Antibody mutations against a MafI family immunity protein

The target is a MafI family immunity protein from Gammaproteobacteria, or possibly one domain of it: MNNLIEALNAGKRRGYEERCEIDGASFLFQYAIKKQNNLYYTYFFSVEESQMDVIEDDENEEIQTFRSLDEALSYLINRGAIVEKFSAIKNTLPF

Its binding site centres on a helix and the following loop, beside several strands.

The starting antibody Fv is: VH: EVQLVQSGAEVKKPGSSVKVSCKASGYTFTGYLMHWVRQAPGQGLEWIGEILAYIDSTKYNQKFKDRATLTVDKSTSTAYMELSSLRSEDTAVYYCARLNNENGRLGFDVWGQGTLVTVSS VL: DIQMTQSPSSVSASVGDRVTITCKASQSIGNYLAWYQQKPGKSPKLLIYKASNLQSGVPSRFSDSGSGTDFTLTISSLQPEDFATYFCQQYNFYSTTFGGGTKVEIK

Computed backbone of the complex, before any changes:
């Protein structure tokens, strides 16, 4: 987990996605974070999978900027992120 | 079983400090936000702040930022809330609560039993 | 700072009654709202999270409707164990705030 801090300081993107069942409905969640120009950028996306065909990609996206890692991580955790699951991600997200 | 067990009741004089402990068990302590909430007698719930043990990150309600200090001991899975410069209006039950963010669930699903802090002359 | 206005402050009801409790946010909080039940001398208990999702083990007579700024907790048929105080909570990232509470009492 020191690997997260080191990766971000090296300019690398970290994140993950997961699918969850909530009250019988399947949801997709995506989380990412990067450090660029001494700012922390967060990405959050959530959608009920039954509605994926009817949404625009950017309708359920949240992109935020923070001056500290603490604030960026707190934001993502308050959106459902689990810090231990953050790993290297490919360029499959608009982030 | 997920549990939060708090330290016992305390009686304090005005101007002193109190440090309440909250020992967590049954989950990965560092992966979850711990929140502190208080409730004055007959009153509603008031948020004090949060701490993420993973990086020792804290966020405070602005009302308490000059007097409250949240800390953790990762080796004992214990969170602490210290409130300084106590006044009679700080008399309340103090709770720790875990934010559960597993599987997209977002709520304070586990609370400590509460710690009564009484501030009197 | 998001203020949560909860009403009524108390309600007298009989077993079997339908009870509704409202919560208004001073600005949109999306669906980042929870409901808690608290009995005297006990810690709060989570009932509903993210506005519409029932916490595991909570009876289906509890429900929520609304989004954005206006939310309603409904108890469809009040049971003896439901006499308690209820709190809403917003937990959008920038802060978390509780409503003032609604005490549900025996008529």
């Amino acid at each position: 987990m020191n690997n997260l801090i080191e990766a971000l300081n090296a300019g690398k993107r970290r994140g993950y996605e997961e699918r969850c069942e909530i009250d019988g409905a399947s949801f997709l969640f995506q989380y990412a974070i990067k450090k660029q120009n001494n700012l922390y950028y967060t990405y959050f996306f959530s959608v009920e999978e039954s509605q994926m065909d009817v949404i625009e990609d950017d309708e359920n996206e949240e992109i935020q900027t923070f001056r500290s890692l603490d604030e960026a991580l707190s934001y993502l955790i308050n959106r459902g992120a689990i810090v231990e699951k953050f790993s290297a991600i490919k360029n499959t997200l608009p982030f | 079983e997920v549990q939060l067990v708090q330290s016992g009741a305390e009686v304090k004089k005005p101007g002193s400090s109190v440090k309440v402990s909250c020992k967590a068990s049954g989950y990965t302590f560092t992966g979850y936000l711990m929140h502190w909430v208080r409730q004055a007698p007959g009153q509603g719930l008031e948020w004090i702040g949060e701490i993420l043990a993973y990086i020792d990150s804290t966020k405070y309600n602005q009302k308490f930022k000059d007097r409250a200090t949240l800390t953790v001991d990762k080796s004992t899975s214990t969170a602490y809330m210290e409130l300084s410069s106590l006044r009679s209006e700080d008399t309340a039950v103090y709770y720790c609560a875990r934010l559960n963010n597993e599987n997209g669930r977002l709520g304070f699903d586990v609370w400590g039993q509460g710690t009564l802090v009484t501030v009197s002359s | 700072d998001i203020q949560m206005t909860q009403s009524p402050s108390s309600v007298s009801a009989s077993v079997g009654d339908r009870v509704t409790i409202t919560c208004k946010a001073s600005q949109s909080i999306g669906n980042y709202l929870a409901w808690y039940q608290q009995k005297p001398g006990k810690s709060p208990k989570l009932l509903i999270y993210k506005a519409s999702n029932l916490q595991s083990g909570v009876p289906s007579r509890f429900s929520d409707s609304g989004s954005g700024t206006d939310f309603t907790l409904t108890i469809s048929s009040l049971q003896p164990e439901d006499f308690a105080t209820y709190f809403c909570q917003q937990y959008n990232f920038y802060s978390t705030t509780f409503g003032g509470g609604t005490k549900v009492e025996i008529k």

All structures and binding outcomes here come from computation, not measurement. Numbering is sequential along each chain; antibody residues are marked VH or VL, and unmarked residues are the target's. Each round builds on the best design so far, called the reference.

Problem: VH Asn101 touches Gly80 and hydrogen-bonds to the backbones of Ile77 and Ala81. What does glutamine in its place do?

Solution: It scores above the start and becomes the reference. Glutamine keeps the Ala81 bond and packs against Ile77 and Gly80. Its length may resettle the interface, since contacts with Glu18, Ser74 and Ile82 appear elsewhere.

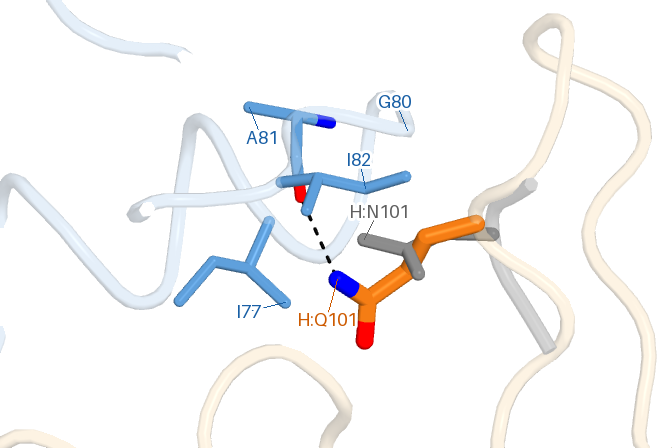
Glutamine (orange) replaces VH Asn101 (gray) near target residues Ile77, Gly80 and Ala81 (blue). Here and below, any dashes link polar atoms that lie close in one sampled model; a bond that most other predictions lack is treated as absent in the text.

Problem: The backbone of VH Gly31 hydrogen-bonds to Glu84, while VL Tyr32 bonds and packs with Arg79. What about aspartate in place of both?

Solution: The pair scores far below the reference. No reliable pose emerges, so contacts cannot explain why, though repulsion from Glu84 is plausible.

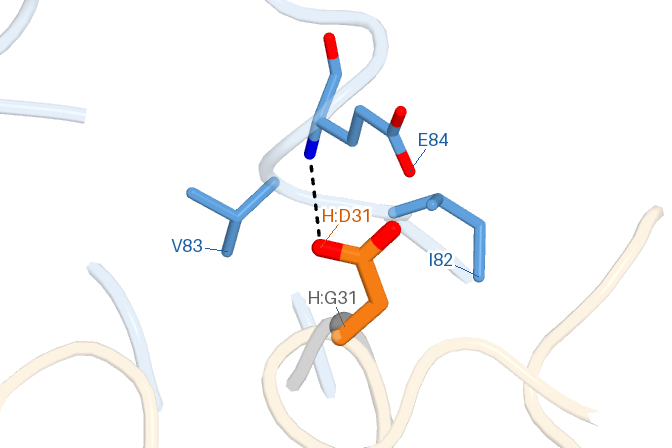
Aspartate replaces VH Gly31 near Ile82, Val83 and Glu84.

Problem: What follows from leucine in place of VH Gly31, plus phenylalanine in place of VH Ile55, which touches Met1, Asp70 and Leu73?

Solution: Predicted binding barely moves, and the reference stays. Leucine meets Glu84, and phenylalanine meets Met1, Leu69 and Leu73. Lost hydrogen bonds to Glu84 and Ser74 may offset this packing.

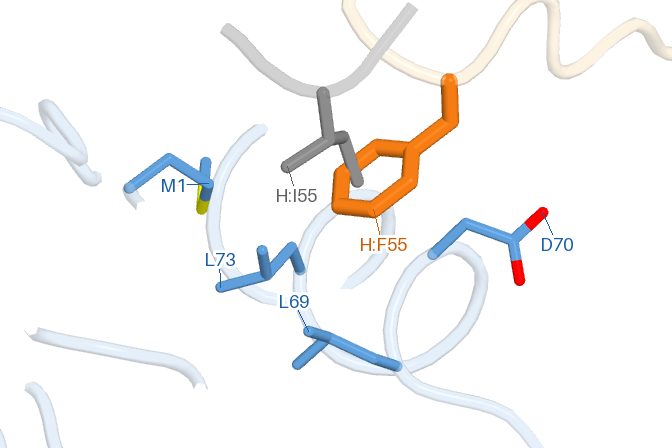
Phenylalanine replaces VH Ile55 near Met1, Leu69 and Leu73.

Problem: VH Gly104 only grazes Glu18, Phe29, Tyr31, Arg79 and Gly80. How does lysine fare in its place?

Solution: It scores level with the reference and is set aside. Lysine forms a salt bridge with Glu18, bonds to Tyr31 and the Gly80 backbone, and lies against Cys20, Ile22 and Phe29. Packing lost elsewhere, at Asp70, Gly80 and Ile82, may cancel these gains.

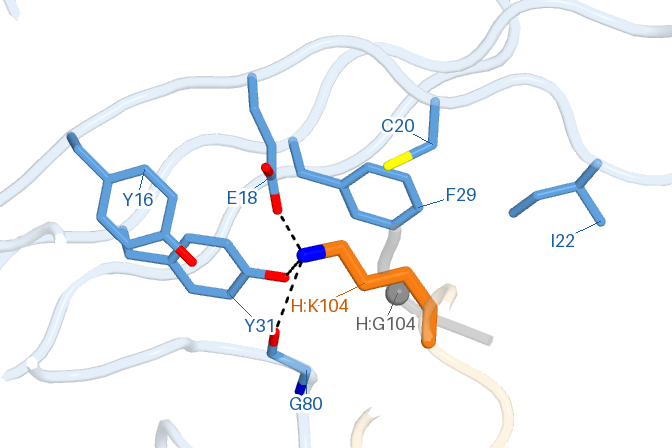
Lysine replaces VH Gly104 near Glu18, Phe29 and Tyr31.

Problem: VH Thr30 hydrogen-bonds to Glu84. What happens with lysine in its place?

Solution: The mutation is predicted to diminish binding. Lysine hardly contacts Glu84, suggesting that an opposite charge cannot substitute for a well-placed short side chain.

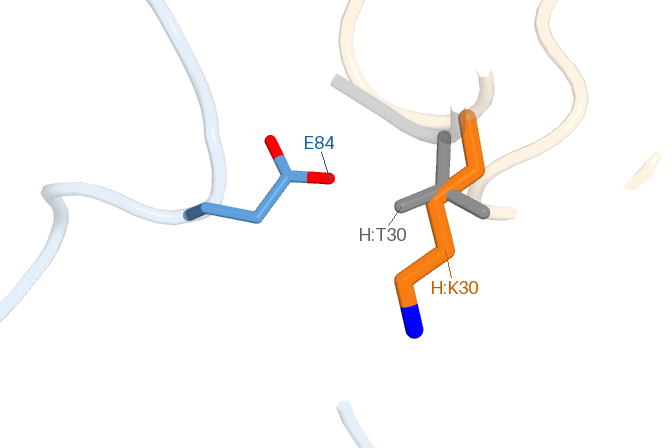
Lysine replaces VH Thr30 near Glu84.

Problem: VH Tyr54 bonds to the Met1 backbone and touches Met1, Val83 and Glu84; VL Tyr94 brushes Phe66. What about phenylalanine in place of the first and valine in place of the second?

Solution: Together they score below the reference. Phenylalanine keeps the packing but lacks the bonding hydroxyl, and valine finds no lasting contact. Either loss could be responsible.

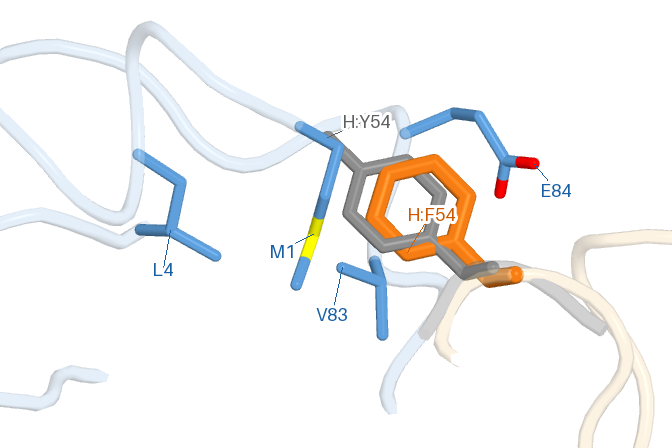
Phenylalanine replaces VH Tyr54 near Met1, Val83 and Glu84.

Problem: VH Gln101 contacts Ile77, Gly80 and Ala81. What if threonine takes its place, with lysine in place of the scarcely engaged VH Gly104?

Solution: The pair is predicted to boost binding, and both carry forward. Threonine rests on Gly80, lysine repeats its earlier contacts, and VH Ser57 gains a bond to Asp70. Lysine alone makes little difference, so threonine appears to help in its company, perhaps by letting the loop settle.

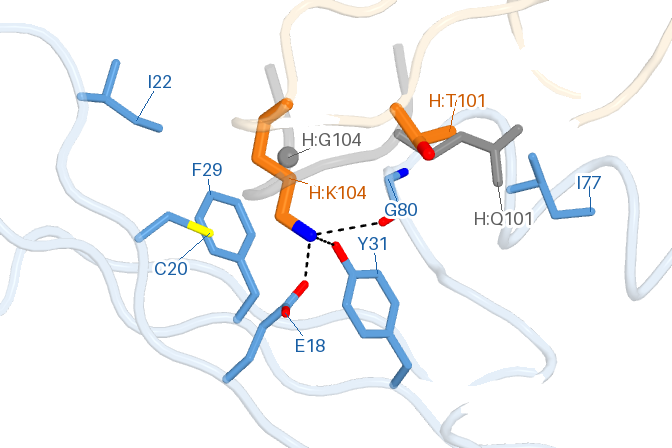
Threonine and lysine replace VH Gln101 and VH Gly104 near Glu18, Tyr31 and Gly80.

Problem: What does histidine do in place of VH Ser57, now hydrogen-bonded to Asp70?

Solution: It scores above the reference and is kept. Histidine preserves the bond while its ring lies against Asp70, Leu73 and Ser74, probably covering the helix more fully.

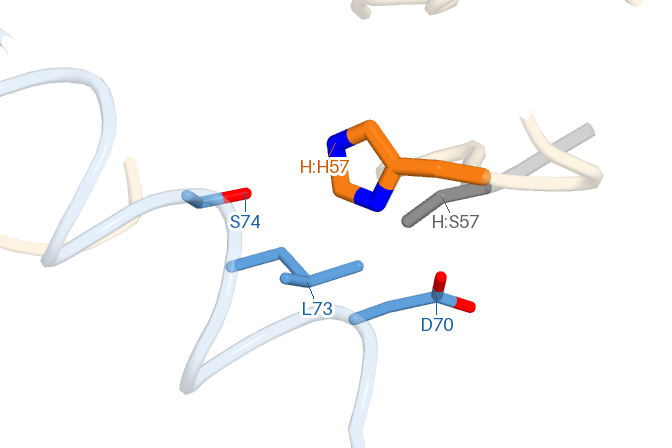
Histidine replaces VH Ser57 near Asp70, Leu73 and Ser74.

Problem: VL Tyr94 now packs against Phe66 and Glu71. How does leucine fare in its place?

Solution: The result is about even, so tyrosine stays. Leucine touches the same pair, suggesting that the ring is dispensable.

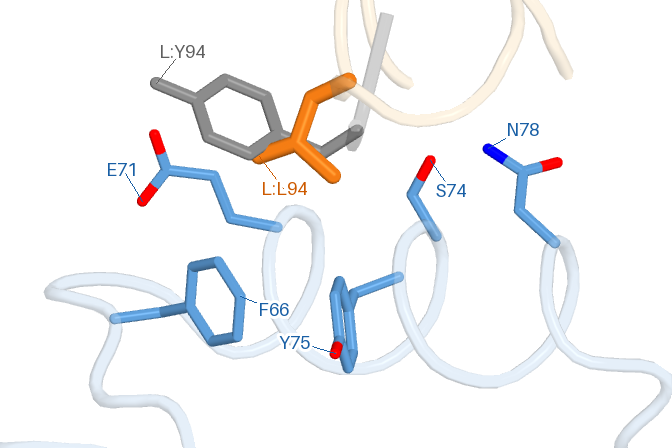
Leucine replaces VL Tyr94 near Phe66 and Glu71.

Problem: And small, polar serine in place of the same VL Tyr94?

Solution: Predicted binding again holds steady, and the reference stands. Serine touches Glu71 and Ser74, so this position seems to tolerate quite different side chains.

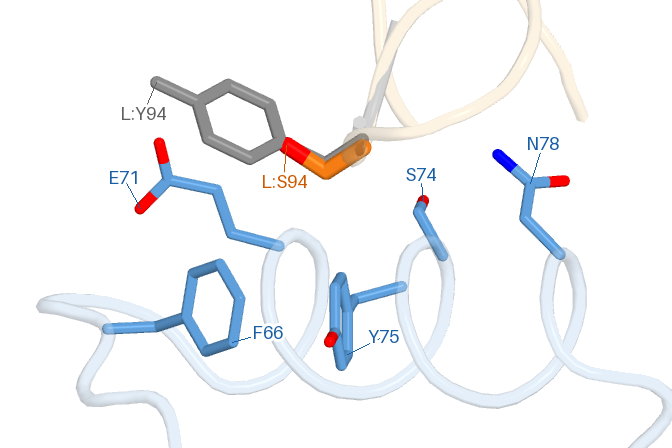
Serine replaces VL Tyr94 near Phe66, Glu71 and Ser74.

Problem: VH Leu99 makes glancing contact with Ile77 and Asn78. What comes of phenylalanine in its place?

Solution: It is predicted to boost binding and joins the reference. The larger ring packs against both residues, likely filling space that leucine leaves open.

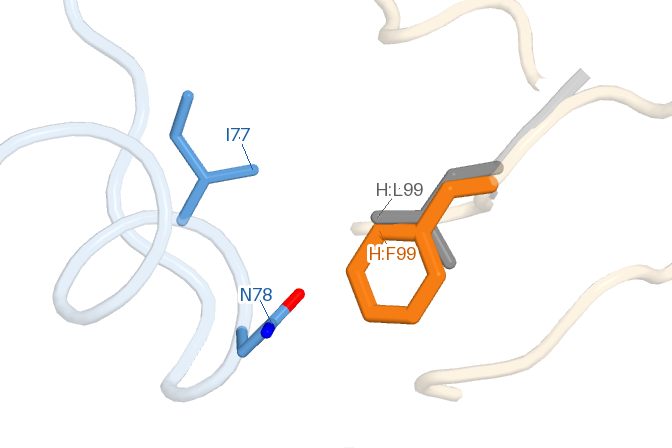
Phenylalanine replaces VH Leu99 near Ile77 and Asn78.

Problem: VL Tyr32 now bonds to Glu62 and leans on Arg79. What does phenylalanine do in its place?

Solution: It roughly matches the reference and is not adopted. The ring still meets Arg79, so the hydroxyl's bond apparently adds little.

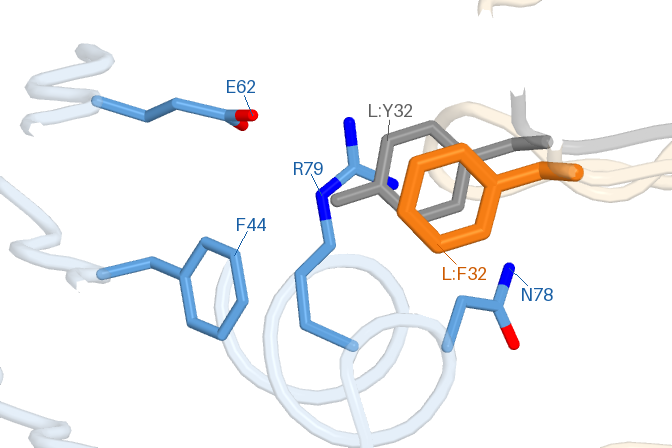
Phenylalanine replaces VL Tyr32 near Glu62 and Arg79.

Problem: VH Leu106 sits against Arg79 and Gly80. What about arginine in its place?

Solution: This is predicted to diminish binding sharply. There is no dependable pose to interpret, but a long, positive side chain may crowd the site or repel Arg79.

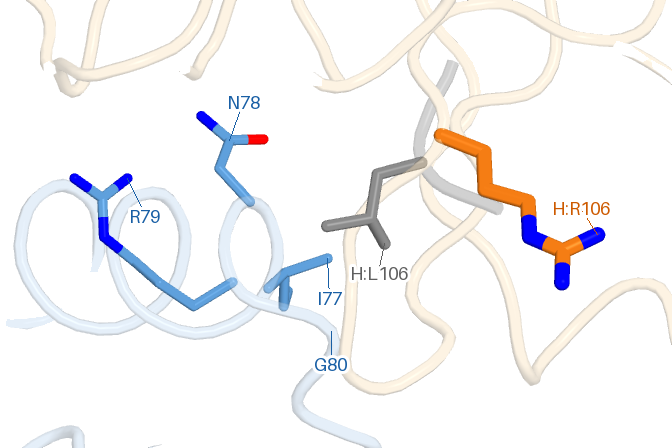
Arginine replaces VH Leu106, overlaid on the reference pose near Arg79 and Gly80.

Problem: How does threonine fare in place of VH Phe99, which covers Ile77 and Asn78?

Solution: It scores far below the reference. Threonine holds no stable contact, and other residues lose packing at Gly80 and a bond to Asn78. Since phenylalanine also outranks leucine, hydrophobic bulk seems important here.

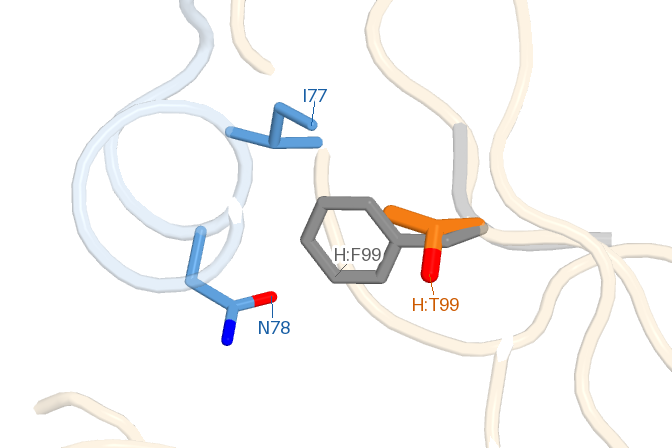
Threonine replaces VH Phe99 near Ile77 and Asn78.

Problem: VL Asn92 hydrogen-bonds to Arg79 through both backbone and side chain. What follows from tryptophan in its place?

Solution: Predicted binding is essentially unchanged, so asparagine remains. Tryptophan keeps the backbone bond, and its packing against Arg79 may balance the lost side-chain bond and another lost at Asn78.

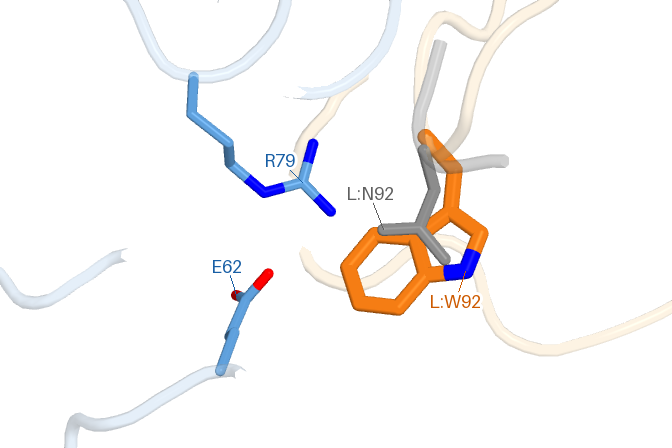
Tryptophan replaces VL Asn92 near Glu62 and Arg79.

Problem: VH Leu106 touches Arg79 and Gly80, while VL Tyr91 packs against Asn78 and bonds to it through its own backbone. What about phenylalanine in place of both?

Solution: The variant scores far below the reference. VH Phe106 keeps both partners, but VL Phe91 scarcely reaches Asn78. That loosening may matter, though neither mutation is tested alone.

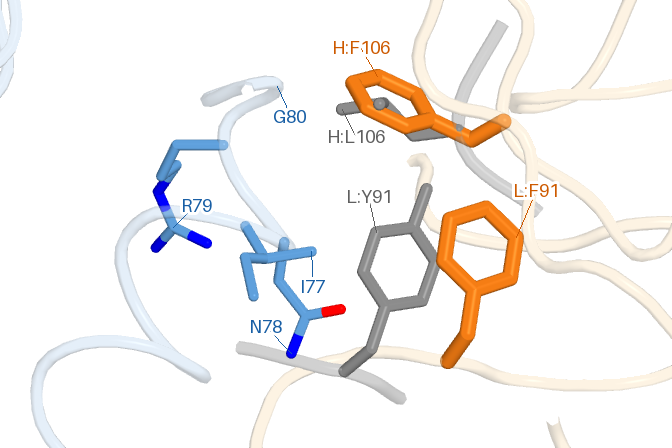
Phenylalanines replace VH Leu106 and VL Tyr91 near Asn78, Arg79 and Gly80.

The best design overall carries VH His57, VH Phe99, VH Thr101 and VH Lys104, and it scores far above the start with a confidently predicted interface: VH: EVQLVQSGAEVKKPGSSVKVSCKASGYTFTGYLMHWVRQAPGQGLEWIGEILAYIDHTKYNQKFKDRATLTVDKSTSTAYMELSSLRSEDTAVYYCARFNTENKRLGFDVWGQGTLVTVSS VL: DIQMTQSPSSVSASVGDRVTITCKASQSIGNYLAWYQQKPGKSPKLLIYKASNLQSGVPSRFSDSGSGTDFTLTISSLQPEDFATYFCQQYNFYSTTFGGGTKVEIK

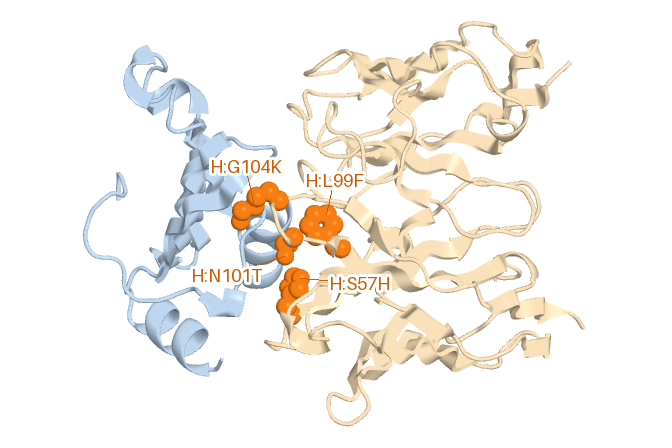
The final complex shows the target in pale blue, the antibody in pale orange and the changed side chains as orange spheres.

What does this target want? Along its helix, the predictions favor a large hydrophobic ring at VH 99 against Ile77 and Asn78, and a side chain at VH 57 that both packs and bonds with Asp70. Near Gly80 they favor compact threonine at VH 101, paired with lysine at VH 104 reaching Glu18. Around Asn78 and Arg79, they favor retaining leucine at VH 106, tyrosine at VL 91 and an aromatic ring at VL 32, while VL 92 and VL 94 allow more freedom.

They disfavor a small polar residue at VH 99, arginine at VH 106 and lysine at VH 30. The paired aspartates, the paired phenylalanines, and VH Phe54 with VL Val94 also look best avoided, though only the combinations are tested.